The target was the HTH-type transcriptional repressor YtrA from Planctomycetota.

Target sequence: MPPSAGLFELHPSSGIPIYRQLIDQVRALIAGGRLVPGDMLPSVREVARAAEVNPMTVSKAYSRLEIEGVVERVRGQGMRILEPNTGGPLRERRQEFRDLAAPAIHRALQLGLTDQQIHKAVDQLLEEQAARHSND

Starting minibinder sequence: MLTQEQRRAAEDELLDIFTKAQQDTTRLIRRNAGGMSPAETEAVIERALAGLTRIYDRIAARIQ

Predicted starting complex, target first:
Amino acid sequence: MPPSAGLFELHPSSGIPIYRQLIDQVRALIAGGRLVPGDMLPSVREVARAAEVNPMTVSKAYSRLEIEGVVERVRGQGMRILEPNTGGPLRERRQEFRDLAAPAIHRALQLGLTDQQIHKAVDQLLEEQAARHSND
Amino acid sequence: MLTQEQRRAAEDELLDIFTKAQQDTTRLIRRNAGGMSPAETEAVIERALAGLTRIYDRIAARIQ
């Protein structure tokens, strides 16, 4: 049974952006078992109407959940709740990463980099990403 | 003069157009993020989506 559009309780005056509230509530509902993998989120239009919020704000929240791997777009159906860190989504994410990385690895070898130099470069990039996320 | 049914249909179509625009804009920026950090990419996305929302609101107001 699909979840109803009244599933969310949004507070415009809370000081937390509405799209952040939506994201947090989806995650909380999943953690509490009210939303389970395979469930479809209510449509953007349904949520916006029920919660009396700008539909573009709902659309933004749903896109963010997709980027974070919480939901996936299902052609013709909307957004489906994903299994957290299961083999199915992980296999697809690993394949996507391999497809993106392969040309870079091939180019690095053409430049004469050794395996060890490639590993070190990847480690440095990961450190740079961690430092940027930690920057106050 | 639009009927109530015609106004509702126009509003639905507007929402569909702008929802797709928002999604396509996000994907386009992410695909062309070469050289940008994830934080820089998110900031560009946020600015673009804020712009789309402003345009959506102006058009929606004229349908009423």
């Amino acid at each position: 049974m699909p979840p109803s559009a009244g599933l969310f309780e949004l507070h415009p005056s809370s000081g937390i952006p509405i799209y952040r509230q939506l994201i947090d509530q989806v995650r909380a509902l999943i953690a509490g078992g009210r939303l389970v993998p395979g469930d479809m989120l209510p449509s953007v239009r349904e949520v916006a109407r029920a919660a009396e919020v700008n539909p573009m704000t709902v659309s933004k929240a749903y896109s963010r959940l997709e980027i974070e791997g919480v939901v996936e777009r299902v052609r013709g159906q909307g957004m489906r709740i994903l299994e957290p860190n299961t083999g199915g989504p992980l296999r697809e994410r690993r394949q996507e990463f391999r497809d993106l990385a392969a040309p870079a690895i091939h180019r690095a070898l053409q430049l004469g980099l050794t395996d060890q130099q490639i590993h070190k470069a990847v480690d440095q990039l990961l450190e740079e990403q961690a430092a940027r996320h930690s920057n106050d | 003069m639009l009927t109530q049914e015609q106004r509702r249909a126009a509003e639905d179509e507007l929402l569909d157009i702008f929802t797709k625009a928002q999604q396509d804009t996000t994907r386009l920026i992410r695909r062309n993020a070469g050289g940008m950090s994830p934080a820089e990419t998110e900031a560009v996305i946020e600015r673009a989506l804020a712009g789309l929302t402003r345009i959506y609101d102006r058009i929606a107001a004229r349908i009423q």

All structures and binding outcomes described here were predicted by a computational model, and none was measured in an experiment.

## Step 1: R8D

With R8D in its first helix, the binder outperformed the starting design in silico. The arginine had made no lasting contact with the target, whereas the aspartate lay against target R45 and formed salt bridges with both R45 and R49, and the binder settled into a different pose. The gain probably came from turning a positive charge into a negative one beside two arginines. R8D was carried forward.

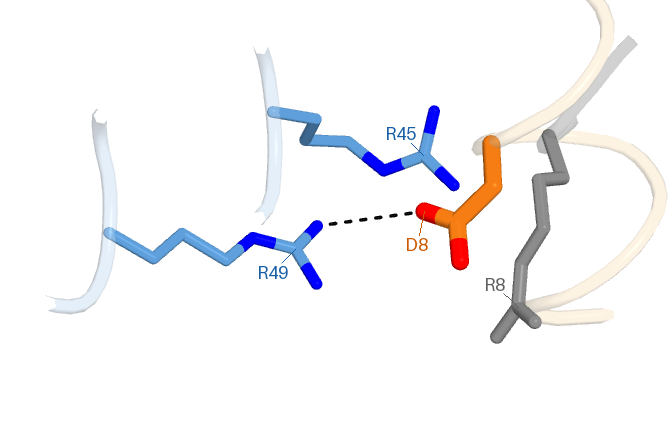
R8D beside target R45 and R49, with the old binder laid onto the new pose, the old side chain in gray, the new one in orange and target residues in blue. In every panel, a dashed line is a polar contact in that particular model; only those that persist from model to model count as bonds in the text.

## Step 2: T19Q

T19Q, midway along the first helix, outperformed the best design so far in silico and was kept. The threonine had made a hydrogen bond to target S59, while the glutamine only grazed target V44, S59, Y62, S63, R73 and M79.

The binder also moved. Its E11 gained a salt bridge with target R49, its L15 a contact with target R45 and its Q22 a contact with target S59, although its Q23 lost a hydrogen bond to target S63. The benefit may have owed more to this reseating than to the glutamine's own faint contacts.

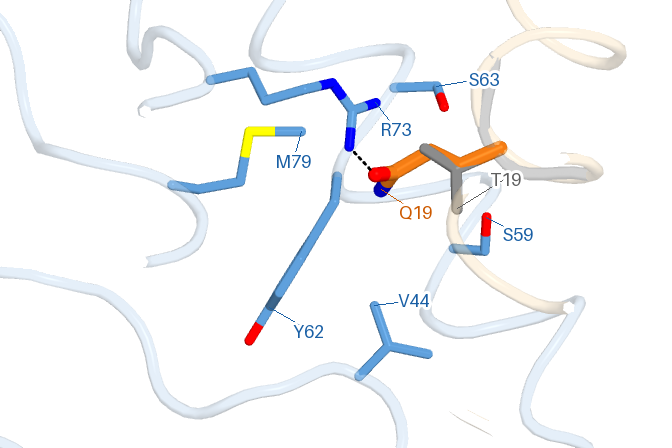
T19Q among target V44, S59, Y62, S63, R73 and M79, with the old binder superimposed on the new pose.

## Step 3: F18M

The first-helix substitution F18M gave a variant that outperformed the best design so far in silico. Both side chains rested against target M56, so the contacts alone did not explain the difference. A flexible methionine may have fitted this nonpolar surface more comfortably than a rigid ring. F18M joined the two earlier substitutions.

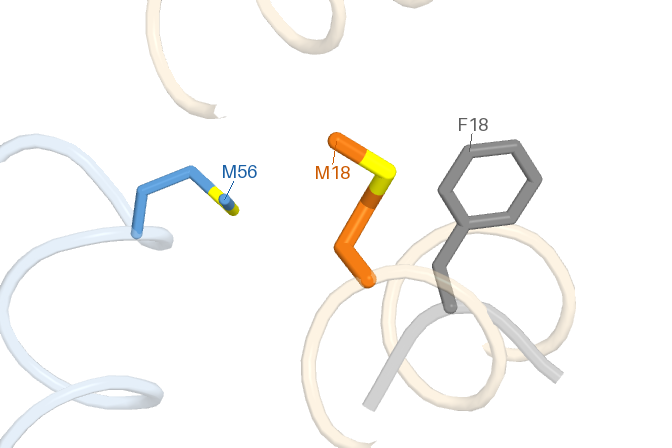
F18M next to target M56.

## Step 4: T53W

In the binder's second helix, T53W underperformed the best design so far in silico by a wide margin and was discarded. The threonine had sat against target M56, and with tryptophan the binder could no longer be placed on the target with confidence. There were thus no reliable new contacts to interpret. Since binder M18, Q22 and Y56 also gathered around that methionine, the large indole ring plausibly found too little room.

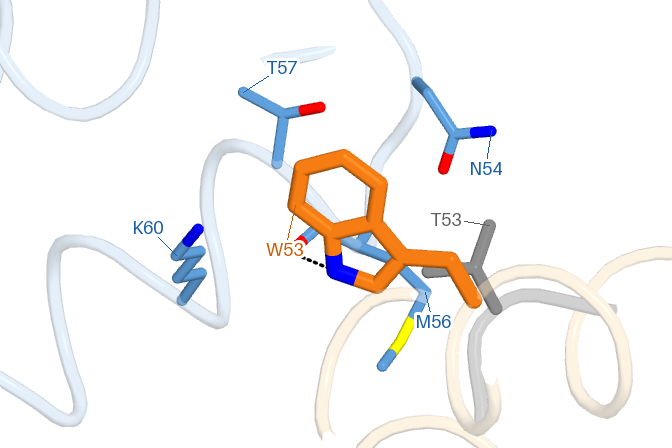
T53W with target N54, M56, T57 and K60.

## Step 5: Q23T

Q23T shortened a polar side chain on the first helix, and the result outperformed the best design so far in silico. The glutamine had leaned on target S63 and hydrogen bonded to target E66. Threonine preserved the bond to E66, added hydrogen bonds with S63, including one involving backbone, and fitted against target E66 and I67. Binder K20 also came into contact with target R73.

Threonine carries a hydroxyl and a methyl close to the main chain, which seemed to suit this partly polar, partly nonpolar stretch of target helix. The substitution was retained.

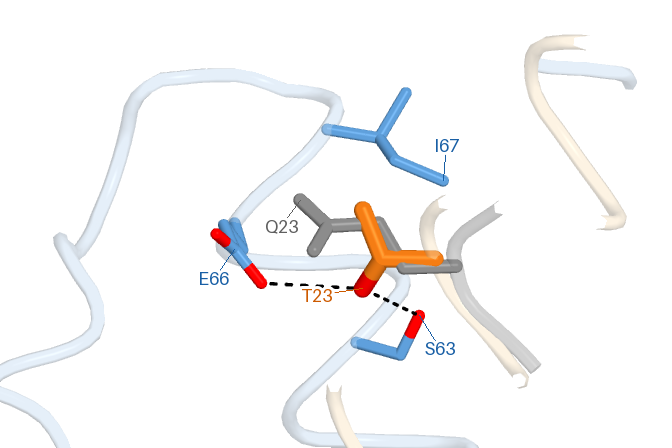
Q23T facing target S63, E66 and I67.

## Step 6: D16E

Lengthening a first-helix acid through D16E left the binder about level with the best design so far in silico. The aspartate had formed a salt bridge with R73 on a target strand. Glutamate instead reached the adjoining target loop, touching R75 and hydrogen bonding to the backbone of G76. The exchange appeared roughly even, and D16 stayed.

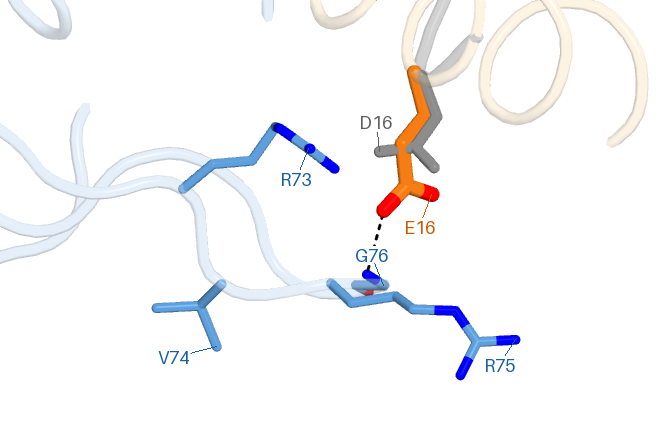
D16E near target R73, V74, R75 and G76, with the old binder overlaid on the new pose.

## Step 7: L15Y

The variant bearing L15Y in the first helix heavily underperformed the best design so far in silico. Tyrosine met the same target residues as leucine: V44, R45 and P55. Elsewhere, however, binder E11 lost its contact with target R45, and binder Q22 lost its hydrogen bond to the backbone of target M56. A longer, stiffer side chain with a polar tip probably fitted this site poorly and disturbed the helix on both sides. Leucine was retained.

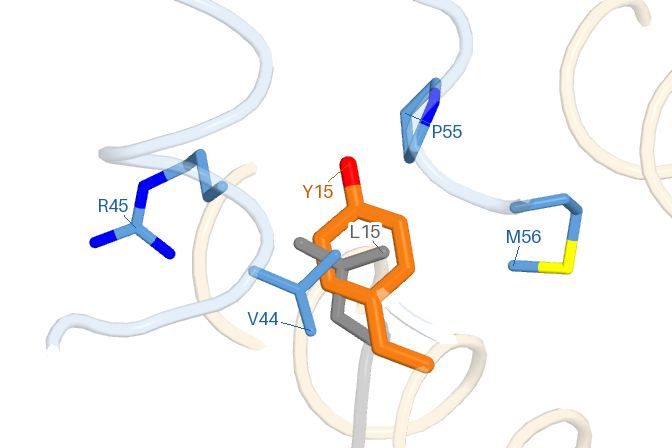
L15Y among target V44, R45, P55 and M56.

## Step 8: R27Q

R27Q, toward the end of the first helix, roughly matched the best design so far in silico and was not adopted. Arginine and glutamine both lay against target I67. That contact presumably relied on the methylene groups common to both, with little need for a positive charge.

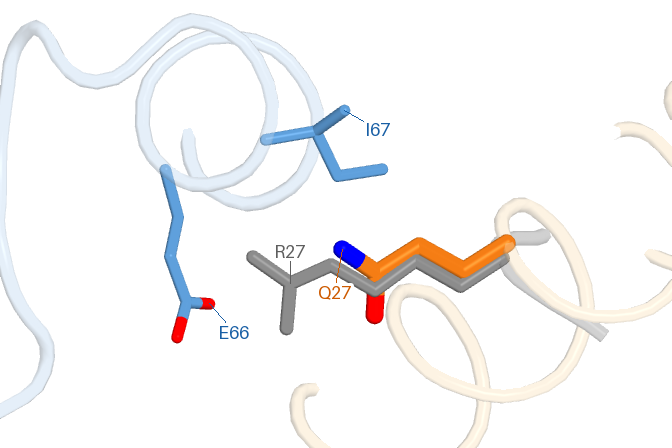
R27Q beside target E66 and I67.

## Step 9: Q19S

A smaller residue in the middle of the first helix, Q19S, performed on a par with the best design so far in silico. The glutamine had by now been resting on target M79, whereas serine made hydrogen bonds with target R73, including one involving backbone. Binder T23 also gained a hydrogen bond to that arginine, but binder D16 lost its salt bridge to it and binder K20 its contact. The arginine seemed to have changed partners without net benefit, and Q19 remained.

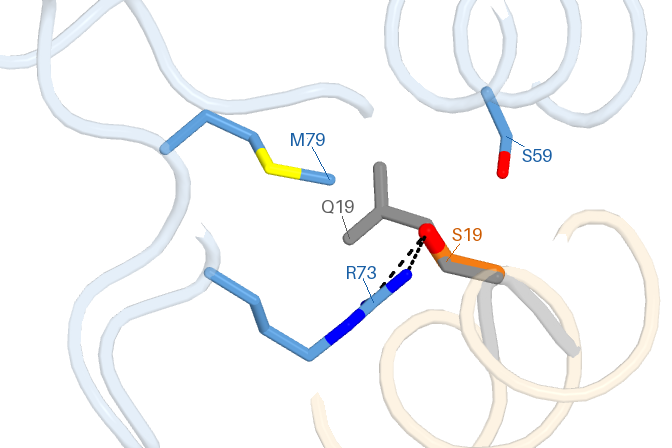
Q19S with target S59, R73 and M79, the old binder being laid onto the new pose.

## Step 10: E11Q

When E11Q removed a charge from the first helix, the variant neither outperformed nor underperformed the best design so far in silico. Glutamine preserved the glutamate's contact with target R45 but gave up its salt bridge with target R49. That bridge may have been dispensable because binder D8 also paired with the same arginine. The substitution was set aside.

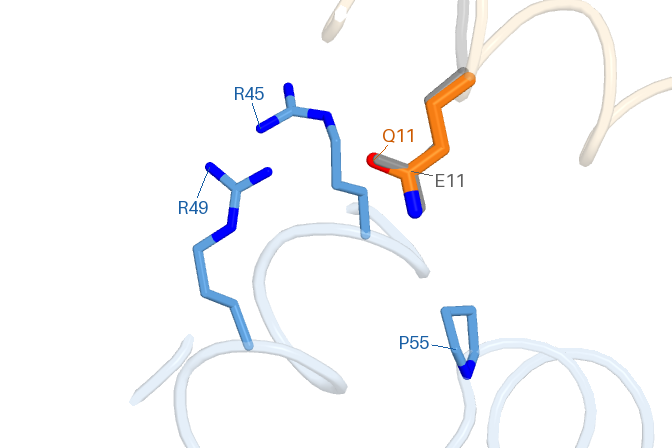
E11Q near target R45, R49 and P55.

## Step 11: R30H

Against the best design so far, R30H, late in the first helix, made no appreciable difference in silico. The arginine had stood near target R64, a potentially repulsive pairing, and histidine found no stable partner on the target. Binder R27 also lost its contact with target I67. Any electrostatic relief was perhaps small or offset by that loss, and R30 was left in place.

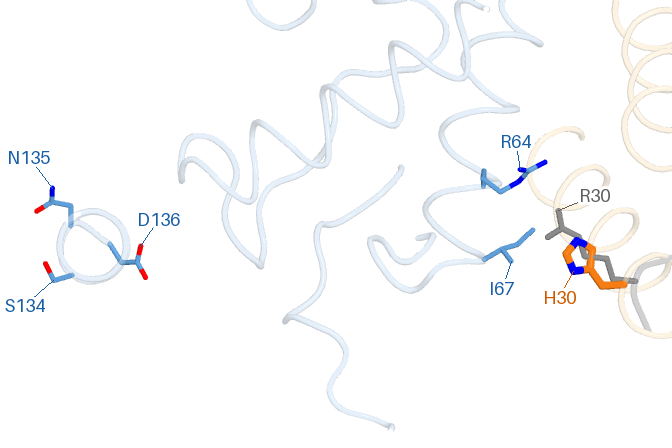
R30H with target R64, I67, S134, N135 and D136.

## Step 12: R30Q

At the same position, R30Q came out about even with the best design so far in silico. Glutamine removed the positive charge near target R64 and brushed target I67, but binder E46 lost its salt bridge with target R64. Together with the histidine variant, this suggested that neutralizing binder position 30 offered little overall. R30Q was not carried forward.

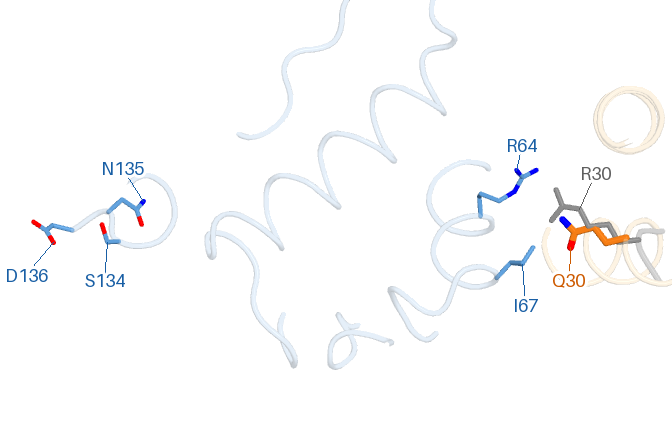
R30Q with target R64, I67, S134, N135 and D136.

## Step 13: E11M

E11M placed a nonpolar residue in the first helix and held roughly level with the best design so far in silico. Methionine lacked the glutamate's salt bridge to target R49 and only skimmed target R45. Binder D8 lost both its close packing with target R45 and its bridge to target R49, and binder T23 no longer nestled against target E66. The contacts did not explain why these losses cost so little, though they hinted that pairing with target R49 was not essential. E11 was kept.

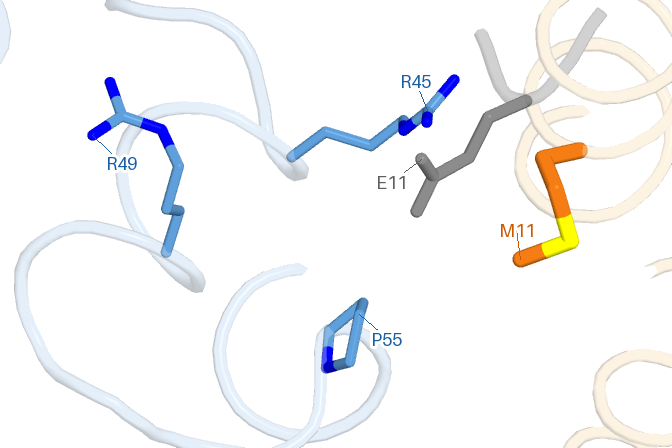
E11M near target R45, R49 and P55.

## Step 14: K20Q

The first-helix variant K20Q fared much like the best design so far in silico. Glutamine lay along target R73, as lysine had, and added a hydrogen bond to it, while binder T23 lost its packing against target E66. A neutral amide can accept a hydrogen bond from arginine, but such bonds compete with water, which may have limited the benefit. The lysine stayed.

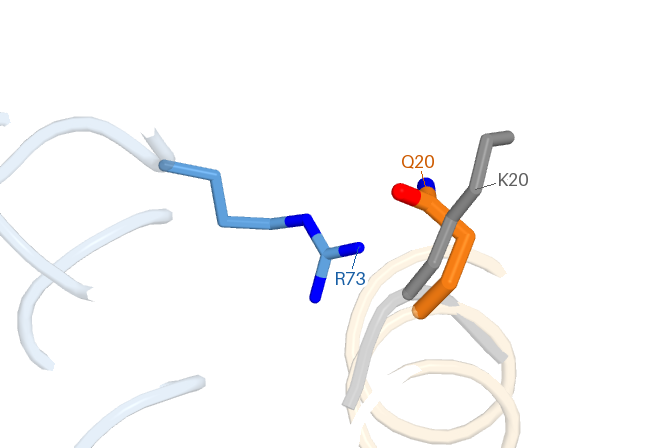
K20Q next to target R73.

## Step 15: T23M

With T23M in the first helix, the binder underperformed the best design so far in silico. Methionine still covered target E66 and I67 but lacked the threonine's hydrogen bonds to target S63 and E66. Binder Q19 gained a backbone hydrogen bond with target S63, and binder D16 lost its salt bridge with target R73. As threonine had bettered both glutamine and methionine, the site appeared to prefer a compact side chain able to hydrogen bond. T23M was dropped.

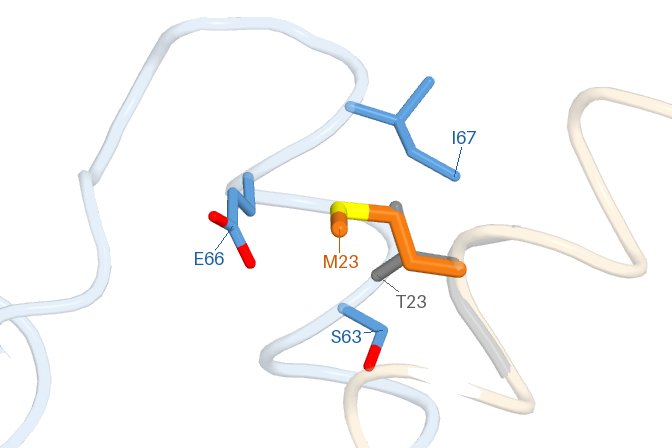
T23M facing target S63, E66 and I67, with the old binder superimposed on the new pose.

## Step 16: E46W

E46W, in the second helix, underperformed the best design so far in silico and was rejected. The glutamate had formed salt bridges with target K60 and R64, which tryptophan traded for contact with the target's Y19. Binder Q22 also lost its hydrogen bonds to the backbone of target M56 and K60, and binder R27 parted from target I67. An aromatic contact apparently could not make up for the lost charge pairing and the wider disturbance.

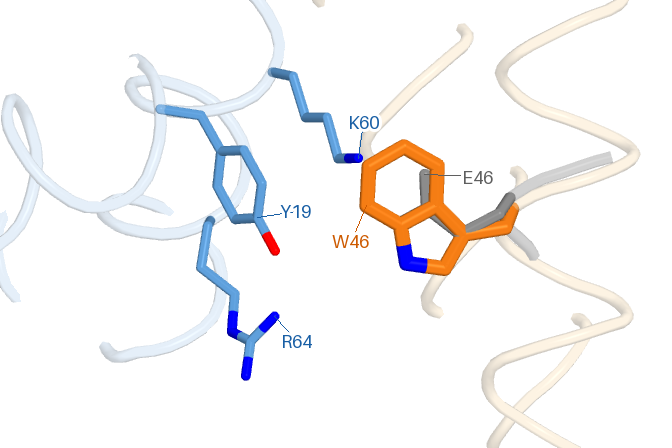
E46W with target Y19, K60 and R64.

## Step 17: D12E

The conservative first-helix substitution D12E essentially tied with the best design so far in silico. Either acid lay against target R45 and formed a salt bridge with it. With the longer one, binder E11 also bridged to target R45, while binder D8 and E11 both lost their bridges to target R49. The acidic cluster seemed able to redistribute its pairings at little cost. D12 was retained.

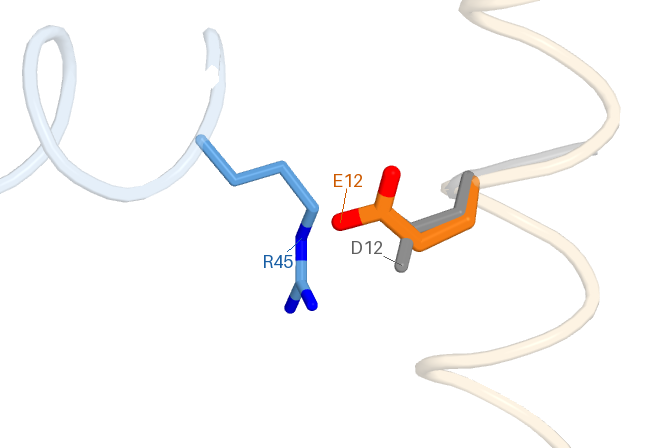
D12E beside target R45.

## The best design overall

The highest-ranked design carried R8D/F18M/T19Q/Q23T. It far outperformed the starting design in silico, and its interface was predicted with confidence.

Final sequence: MLTQEQRDAAEDELLDIMQKAQTDTTRLIRRNAGGMSPAETEAVIERALAGLTRIYDRIAARIQ

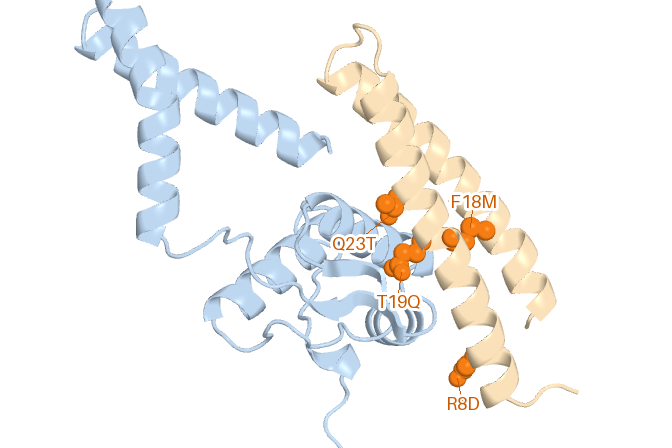
The whole final complex, with the target in pale blue, the binder in pale orange and the side chains that differ from the start as orange spheres.

## What the predictions favored

The predictions favored a closely fitted, largely nonpolar center. Binder L15 lay against target V44, R45 and P55, while binder M18, T53 and Y56 surrounded target M56, with methionine preferred to phenylalanine at position 18. Beside this center they favored hydrogen bonding to the target helix, with a compact threonine at binder position 23 engaging target S63, E66 and I67. Binder Q22 bonded to target S59 and the backbone of target M56 and K60, and binder D57 to target N54, although neither binder position was varied.

Facing the target's basic patches, the predictions favored acids: binder D8 and D12 toward target R45, and binder E46 toward target K60 and R64, accompanied by the untested binder E42. Glutamine was preferred to threonine at binder position 19, where serine served about equally. Binder positions 11, 20, 27 and 30 tolerated the uncharged replacements tried, and positions 12 and 16 accepted either acid.

For predicted binding, the choices to avoid were arginine at binder position 8, a long side chain at 23, tryptophan in place of the acid at 46 and, above all, a bulky aromatic ring at 15 or 53.